Mutating a nanobody against a bacterial carboxymuconolactone decarboxylase-like protein

The target was a bacterial carboxymuconolactone decarboxylase-like domain-containing protein.

Target sequence: MPYNYKKQNGELMSVMSQGEKFIHQSPVNDELSALIKLLISKINGCHYCVDIHKKELKELGVTQMKIDEVLSFRHLDLFTDQEKVTLEFAEMLNSIKDFKKFEIIDRLKSFYDEEQIIDLVFVVNQINGWNRLNIISDRL

Starting nanobody, numbered sequentially rather than by an antibody scheme: EVQLVESGGGLVQAGGSLRLFCAASGFTVSDYSMAWLRQAPGKRREWVALIYKSGKTFYADSVKDRFTISRDNAKNTVSLQMNSLKPEDTAIYFCARRGPARYDLWGQGTQVTVSS

The predicted pose of the binder on its target:
Amino acid sequence: MPYNYKKQNGELMSVMSQGEKFIHQSPVNDELSALIKLLISKINGCHYCVDIHKKELKELGVTQMKIDEVLSFRHLDLFTDQEKVTLEFAEMLNSIKDFKKFEIIDRLKSFYDEEQIIDLVFVVNQINGWNRLNIISDRL
Amino acid sequence: EVQLVESGGGLVQAGGSLRLFCAASGFTVSDYSMAWLRQAPGKRREWVALIYKSGKTFYADSVKDRFTISRDNAKNTVSLQMNSLKPEDTAIYFCARRGPARYDLWGQGTQVTVSS
Repeated sequence: MPYNYKKQNGELMSVMSQGEKFIHQSPVNDELSALIKLLISKINGCHYCVDIHKKELKELGVTQMKIDEVLSFRHLDLFTDQEKVTLEFAEMLNSIKDFKKFEIIDRLKSFYDEEQIIDLVFVVNQINGWNRLNIISDRL
Repeated sequence: EVQLVESGGGLVQAGGSLRLFCAASGFTVSDYSMAWLRQAPGKRREWVALIYKSGKTFYADSVKDRFTISRDNAKNTVSLQMNSLKPEDTAIYFCARRGPARYDLWGQGTQVTVSS
């Protein structure tokens, strides 16, 4: 029987689920959180996660065009200025060893205080955790 | 030792107002982000309002412009003023302290019932 961490490691799932509840019970907008998760899942190549977060965005009422174009967020008026800077930050943070241009934090402060920025970091942490778990589990 | 105690819940007619209080002991409320959450019958617990350590406040869309979270540092309390109450606001209301990656301290909750 293939290993399925979601069924066979309930404590791990409980930890990951607590992180999701924390995001959901925070000022981080559900649509914005799902956009970050979709973007990062596409960048990391987690096909399962991409499908989940596309469905999530559809259920939130986001247009198919905005969902399909998330990788092009910088160039499209479909995304607000706040969404653009947030998605740029998430993309940069996802490649943490290459994160050298901290001026983006000043741009974030136009929209967020420090505690909100940390909540956004936590969203990126959560989706990276899910992406890594699912990508590796598919190879076991 | 370290605890949160809610009070001020009750029965109120739609359109009415209530003010909830959360008394903290064993820690200073201004050192943490504090929140109100609620749980309606048969529903998941949902976030209602948050006050960050900085004093900046945020609200769920369903209560925005009707509810106000505030902090009294001298009394070590957090409160929730609830105006223009609707039957949909009926729930157990919880005060909670925000920790890293989770709410790490909860009150017992106070019932708010809004009748039509």

All structures and changes in binding described here were predicted by computation, not measured.

The first variant carried L50E in the nanobody's CDR2, where the leucine rested against target P27. The predicted effect was strongly negative, and the variant could not be placed on the target with confidence. Glutamate probably suited the site poorly because it brought a negative charge toward the target's acidic D113 and E115. The starting nanobody remained the working design.

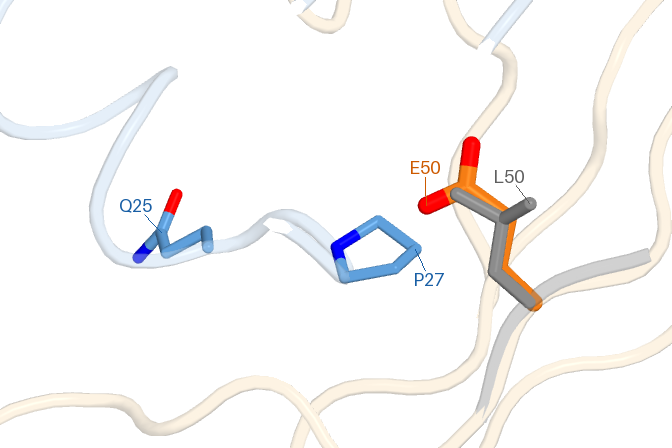
L50E laid onto the earlier pose near target Q25 and P27, with the old side chain gray, the new one orange and target residues blue. Here and below, any dashes link polar atoms that lie close in one sampled model; only those that persist from model to model count as bonds in the text.

In CDR3, Y103P replaced a tyrosine that lay against target Q25 and hydrogen-bonded to its backbone. This variant ranked far lower and had no reliable pose. Proline has neither the reach nor the hydroxyl of tyrosine, so it presumably could not keep either interaction.

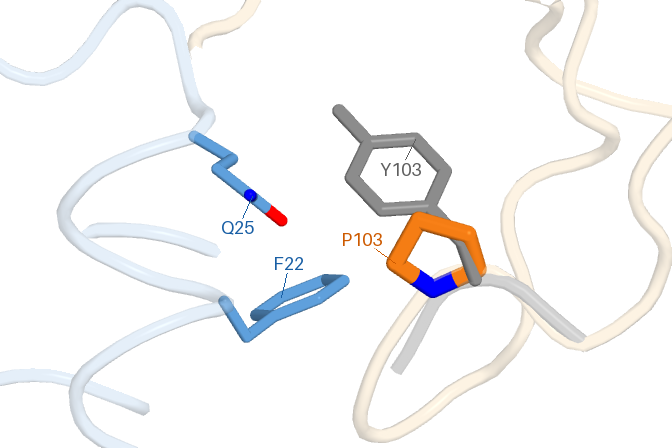
Y103P laid onto the earlier pose, with target F22 and Q25.

Y52K changed a CDR2 tyrosine that contacted target D113, E115 and Q116 and formed a hydrogen bond with D119. The mutation was computed to be highly unfavorable, and the binding geometry became uncertain. Lysine might seem a natural partner for three acidic residues, but its charge apparently did not make up for the tyrosine's contacts.

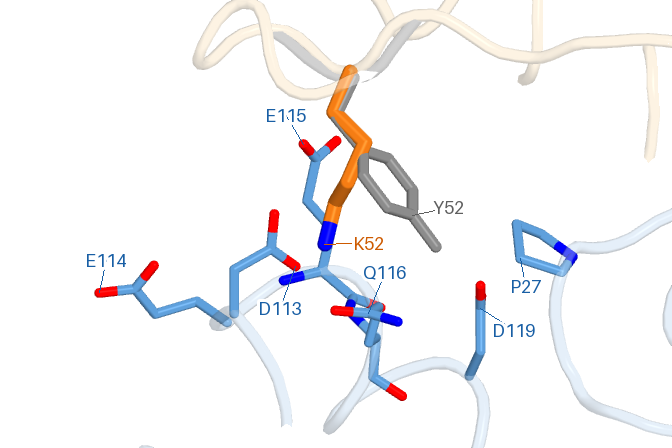
Y52K laid onto the earlier pose, with target P27, D113, E114, E115, Q116 and D119.

The next variant combined F58W in CDR2 with R102Q and Y103I in CDR3. F58 sat against target P27 and Q116, R102 only grazed Q18 and F22, and Y103 held Q25. It ranked well below the working design, with no dependable model of the complex. Isoleucine could not supply the tyrosine's hydrogen bond, and tryptophan may have been too bulky, but the effects could not be separated.

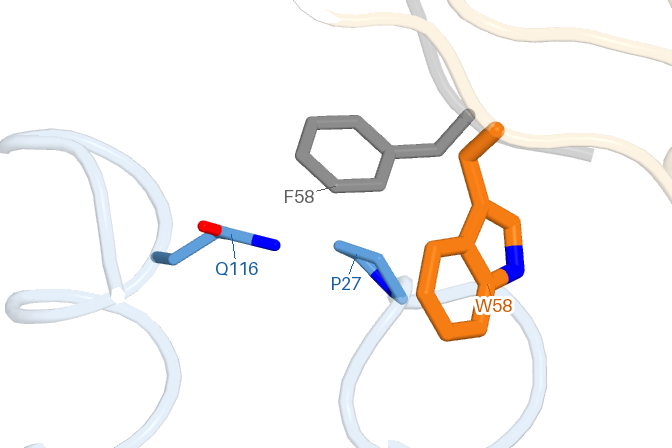
F58W, with target P27 and Q116.

D31S, L50H and G99F altered one residue in each CDR. D31 had no consistent contact with the target, L50 leaned on target P27, and G99 brushed F22. Their combined predicted effect was negative, and no clear pose emerged. L50H disturbed the most substantial of these contacts, although that alone did not identify it as the cause.

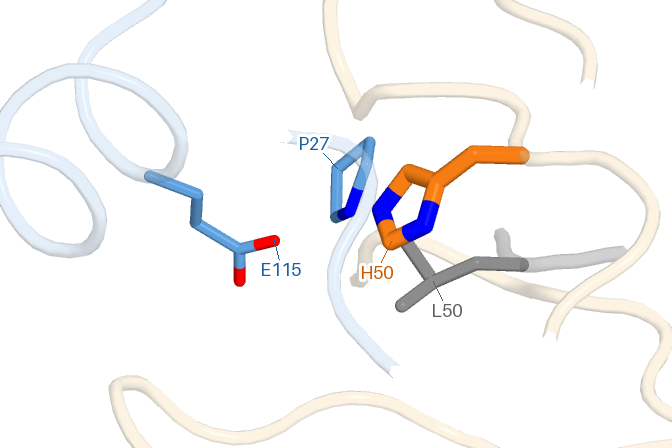
L50H, with target P27 and E115.

Y52H put a smaller aromatic ring in place of the tyrosine that spanned target D113, E115, Q116 and D119. The variant ranked much lower and could not be positioned reliably. Histidine is shorter than tyrosine and may have been unable to reach D119, so aromatic character alone did not seem to be enough.

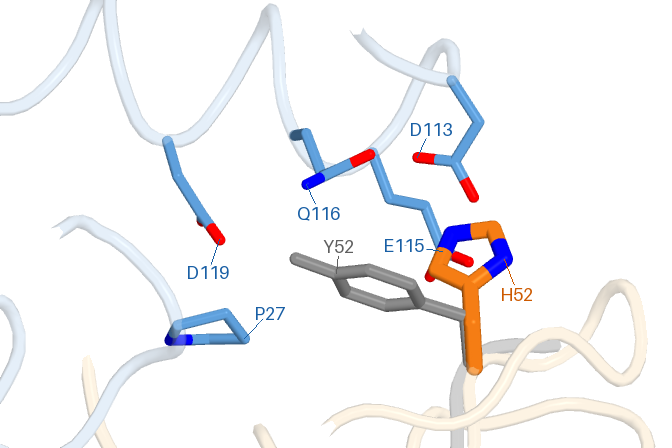
Y52H laid onto the earlier pose, with target P27, D113, E115, Q116 and D119.

L50F, A101V and Y103Q came together, at nanobody positions that touched target P27, F122 and Q25, respectively. The set was computed to be very unfavorable, and its placement was uncertain. The larger hydrophobic side chains at 50 and 101 may have crowded the interface, or the loss of the Y103 ring may have been sufficient by itself.

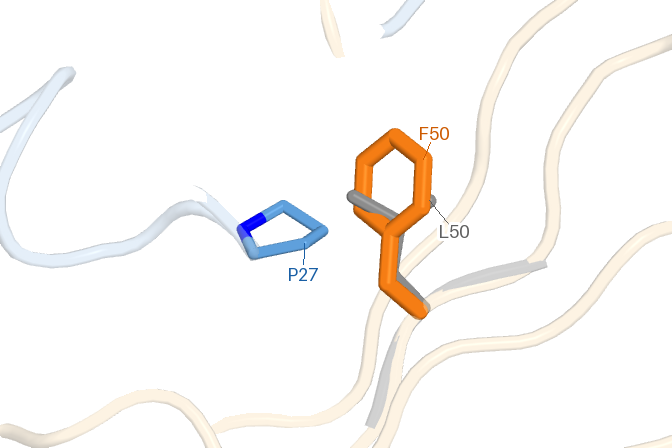
L50F laid onto the earlier pose, with target P27.

R102P replaced the CDR3 arginine that made only glancing contact with target Q18 and F22. The predicted effect was large and negative, with no trustworthy pose. Such light contacts did not explain the result. Proline restricts the backbone and removes its amide hydrogen, so it may have distorted the loop that also carries R98 and Y103.

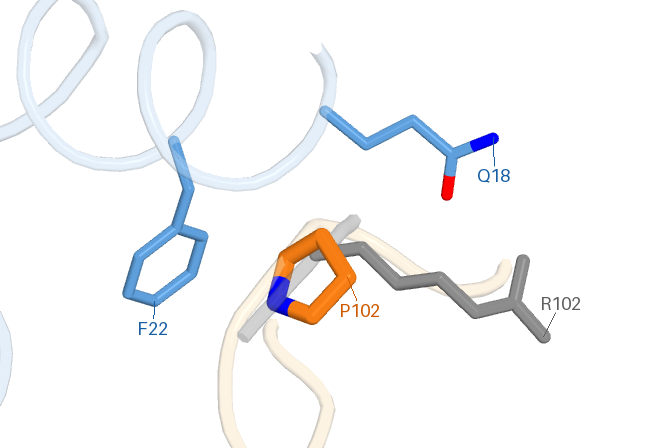
R102P laid onto the earlier pose, with target Q18 and F22.

Another variant joined Y52N, F58Y and A101L. In the working design, Y52 covered the target's acidic patch, F58 met P27 and Q116, and A101 touched F122. The combination ranked far lower and gave no convincing complex. It shortened one contacting side chain and enlarged two others, and none of the three could be singled out as responsible.

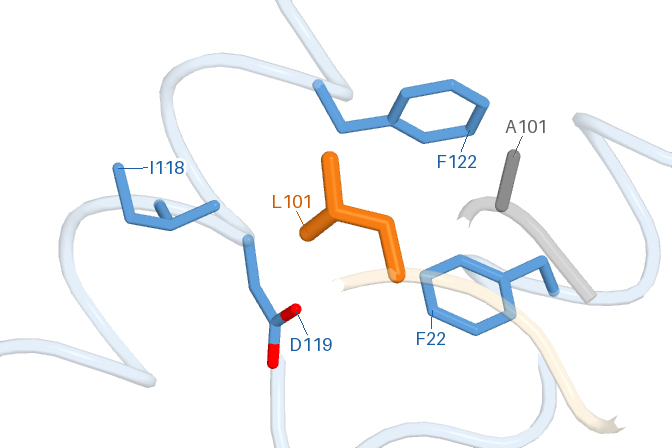
A101L laid onto the earlier pose, with target F22, I118, D119 and F122.

Y52N was then paired with G99F and R102S. Y52 had its contacts with target D113, E115, Q116 and D119, while G99 skimmed F22 and R102 skimmed Q18 and F22. This variant was computed to be favorable and became the working design. The nanobody shifted on the target, and N52 formed a hydrogen bond with D113. F99 made no steady contact, and S102 only brushed F22.

The shift also reached other nanobody residues. R44 gained contact with target H24, while R45 lost its backbone hydrogen bond to Q25, W47 lost contact with Q25, and K53 lost its backbone hydrogen bond to E115. Since Y52N had also appeared in a much lower-ranked variant, the gain could be assigned only to the three mutations together, perhaps because they allowed the new pose.

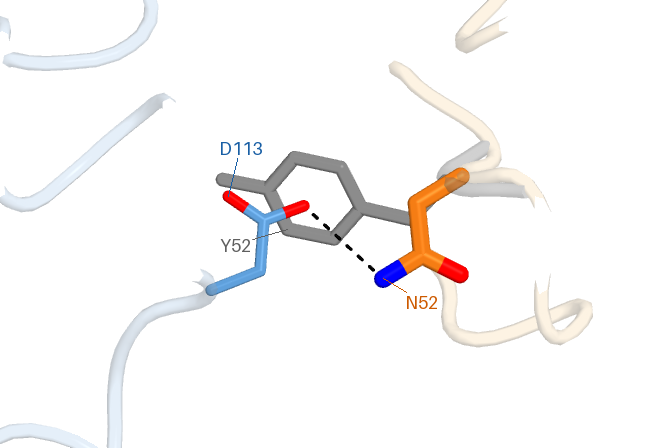
Y52N, with the old nanobody laid onto the new pose and target D113 drawn.

On this background, R98N replaced the CDR3 arginine that formed a salt bridge with target D119. The predicted effect was sharply negative, and the pose was no longer well defined. Asparagine is short and neutral, so the likely cause was the loss of that charge pair.

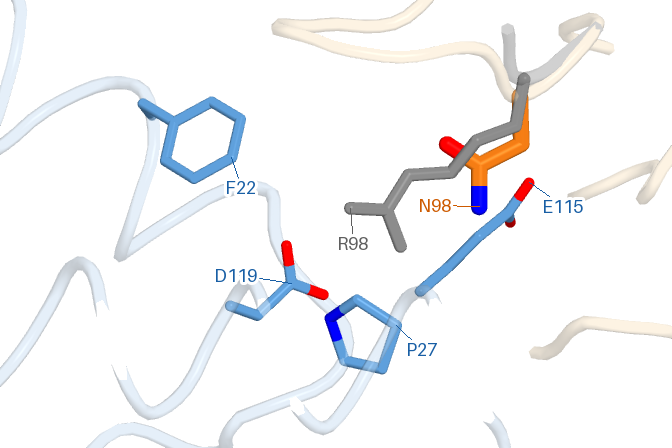
R98N laid onto the earlier pose, with target F22, P27, E115 and D119.

Y103K changed the tyrosine that still lay along target Q25 and bonded to its backbone. The variant fell far down the ranking and lacked a reliable pose. Lysine is long and can donate hydrogen bonds, but its flexible, charged chain was probably a poor substitute for a flat ring with a hydroxyl at its tip.

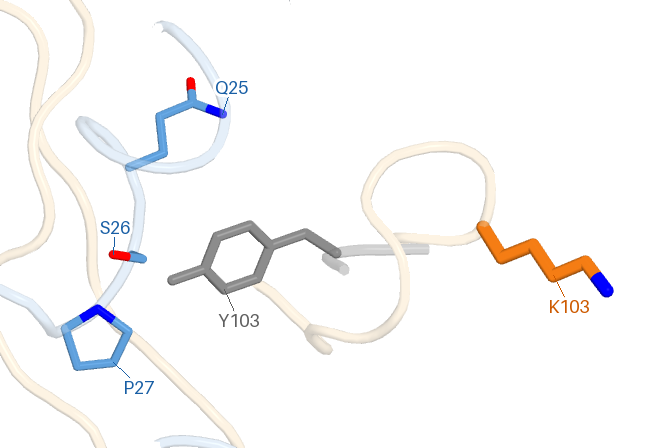
Y103K laid onto the earlier pose, with target Q25, S26 and P27.

In CDR1, S33Y enlarged a serine that was hydrogen-bonded to target E115. The mutation was computed to be strongly unfavorable, leaving the nanobody without a clear placement. Both side chains have a hydroxyl, but tyrosine holds it much farther from the backbone, and the ring probably did not fit so close to E115.

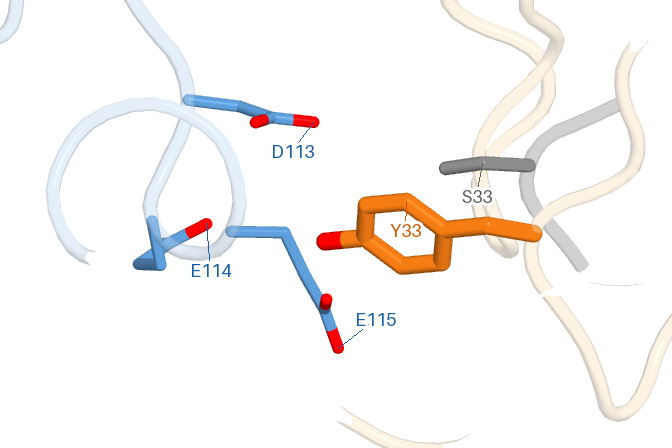
S33Y, with target D113, E114 and E115.

S33V, R98S and Y103D were introduced together, at the nanobody residues that bonded to target E115, D119 and the Q25 backbone. This variant ranked far below the working design, and its pose was unresolved. Valine lacks the hydroxyl, serine lacks the charge and aspartate lacks the ring, so each could have contributed. Other single mutations at all three positions had already been computed to be unfavorable.

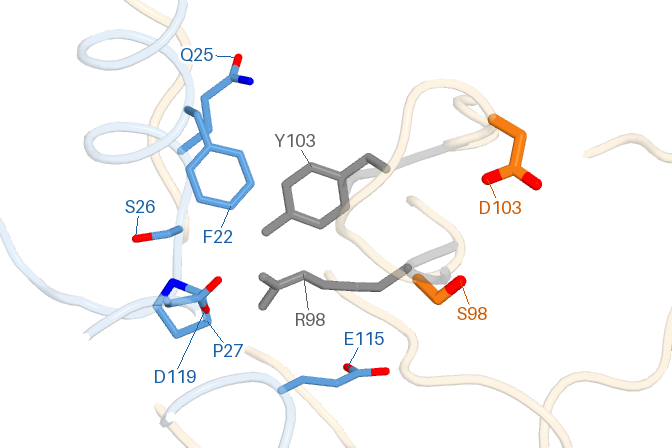
R98S and Y103D laid onto the earlier pose, with target F22, Q25, S26, P27, E115 and D119.

A101S added a hydroxyl to a CDR3 alanine that, in the shifted pose, lightly touched target F22, I118 and D119. The predicted effect was positive, and the mutation was carried forward. S101 kept those light contacts and also grazed E115. Elsewhere in the nanobody, W47 regained target Q25, K56 formed a hydrogen bond with the backbone of S110, and D61 met N29. A small polar side chain may have suited the acidic surroundings, but the serine's own contacts explained little, and the gain may have come from a subtle adjustment of the whole interface.

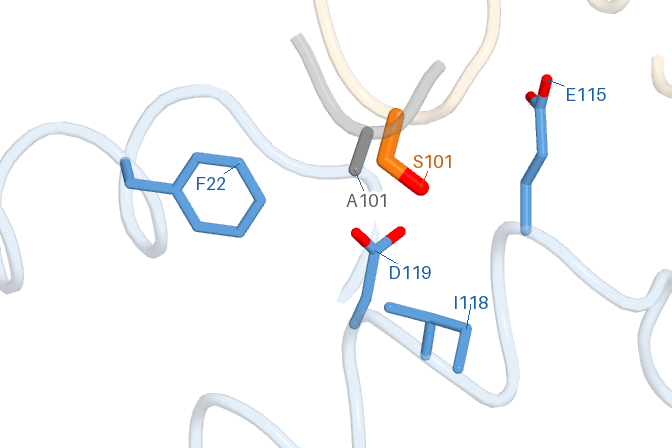
A101S, with target F22, E115, I118 and D119.

Y103N substituted a small amide for the tyrosine at target Q25. The result was computed to be highly unfavorable, with no dependable pose. Asparagine can form hydrogen bonds, but it probably could neither reach the Q25 backbone nor cover that residue as the ring did. Every replacement tried at 103, alone or in combination, belonged to a variant that ranked far lower.

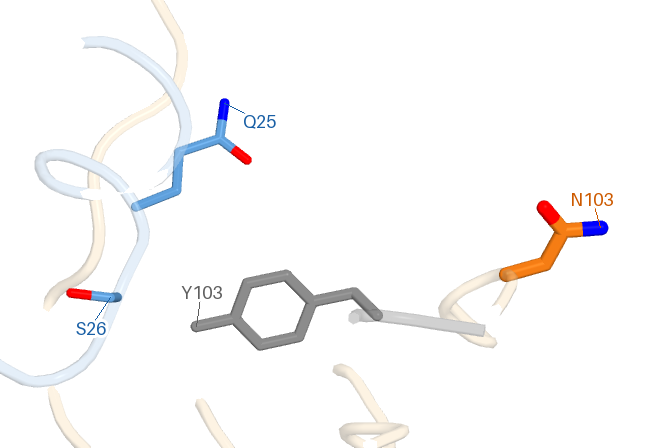
Y103N laid onto the earlier pose, with target Q25 and S26.

L50K changed the CDR2 leucine that still rested on target P27. The variant ranked far higher and became the working design. K50 formed salt bridges with target D113 and E115 and lay against Q116. Nanobody F58 gained contact with D113, and R98 added contact and a salt bridge with E115. The W47, K56 and D61 contacts gained with A101S were lost.

The likely reason was that a long, positively charged side chain could reach two acidic residues that leucine could not pair with. This agreed with the lower ranks of variants carrying glutamate, histidine or phenylalanine at 50, none of which offers a full, steady positive charge. Those were made before the pose shifted, however, and the last two came with other mutations.

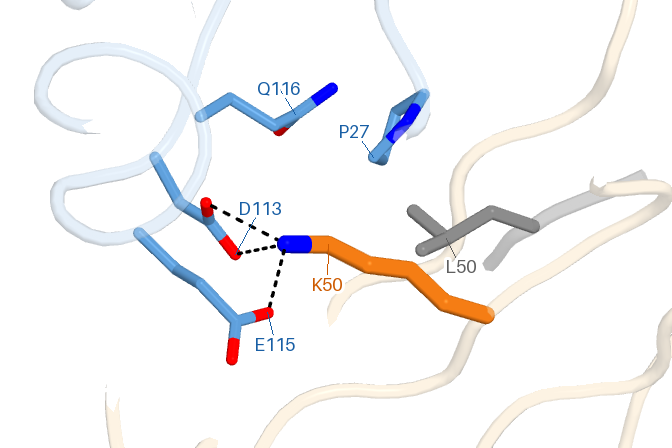
L50K, with target P27, D113, E115 and Q116.

This variant was the best design overall. It carried L50K, Y52N, G99F, A101S and R102S, ranked far above the starting nanobody, and had a confidently predicted interface.

Final sequence: EVQLVESGGGLVQAGGSLRLFCAASGFTVSDYSMAWLRQAPGKRREWVAKINKSGKTFYADSVKDRFTISRDNAKNTVSLQMNSLKPEDTAIYFCARRFPSSYDLWGQGTQVTVSS

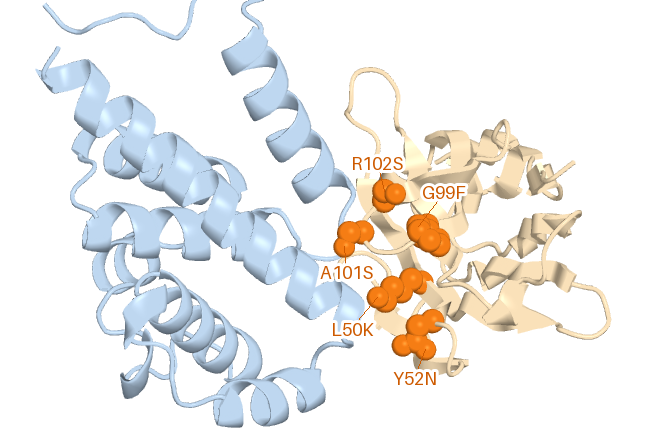
The final complex, with the target pale blue, the nanobody pale orange and the side chains that differ from the start as orange spheres.

The predictions favored a binder that engaged two parts of this target. The first was the acidic patch formed by D113 in a loop and E115 and D119 in the adjoining helix. It called for long, positive side chains at nanobody positions 50 and 98, with K50 bridging D113 and E115 and R98 bridging E115 and D119. Small polar residues supplied hydrogen bonds, S33 to E115 and, in the shifted pose, N52 to D113. The ring of F58 covered target Y112, D113 and Q116.

The second part was the target's stretch from F22 to P27. Here the predictions favored tyrosine at nanobody position 103, lying on Q25 and bonding to its backbone, and a small serine at 101 beside F22. The framework contributed as well, with R44 and E46 at target H24, L37 and R45 at Q25, and W47 against S26 and P27, although these residues were never varied.

The predictions argued against a negative charge at 50, a short neutral residue at 98, a bulky one at 33, proline at 102 and every tested replacement of Y103. They also disfavored lysine or histidine at 52 in the starting design, which suggested that positive charge helped only where its position let it pair with the target's acidic side chains.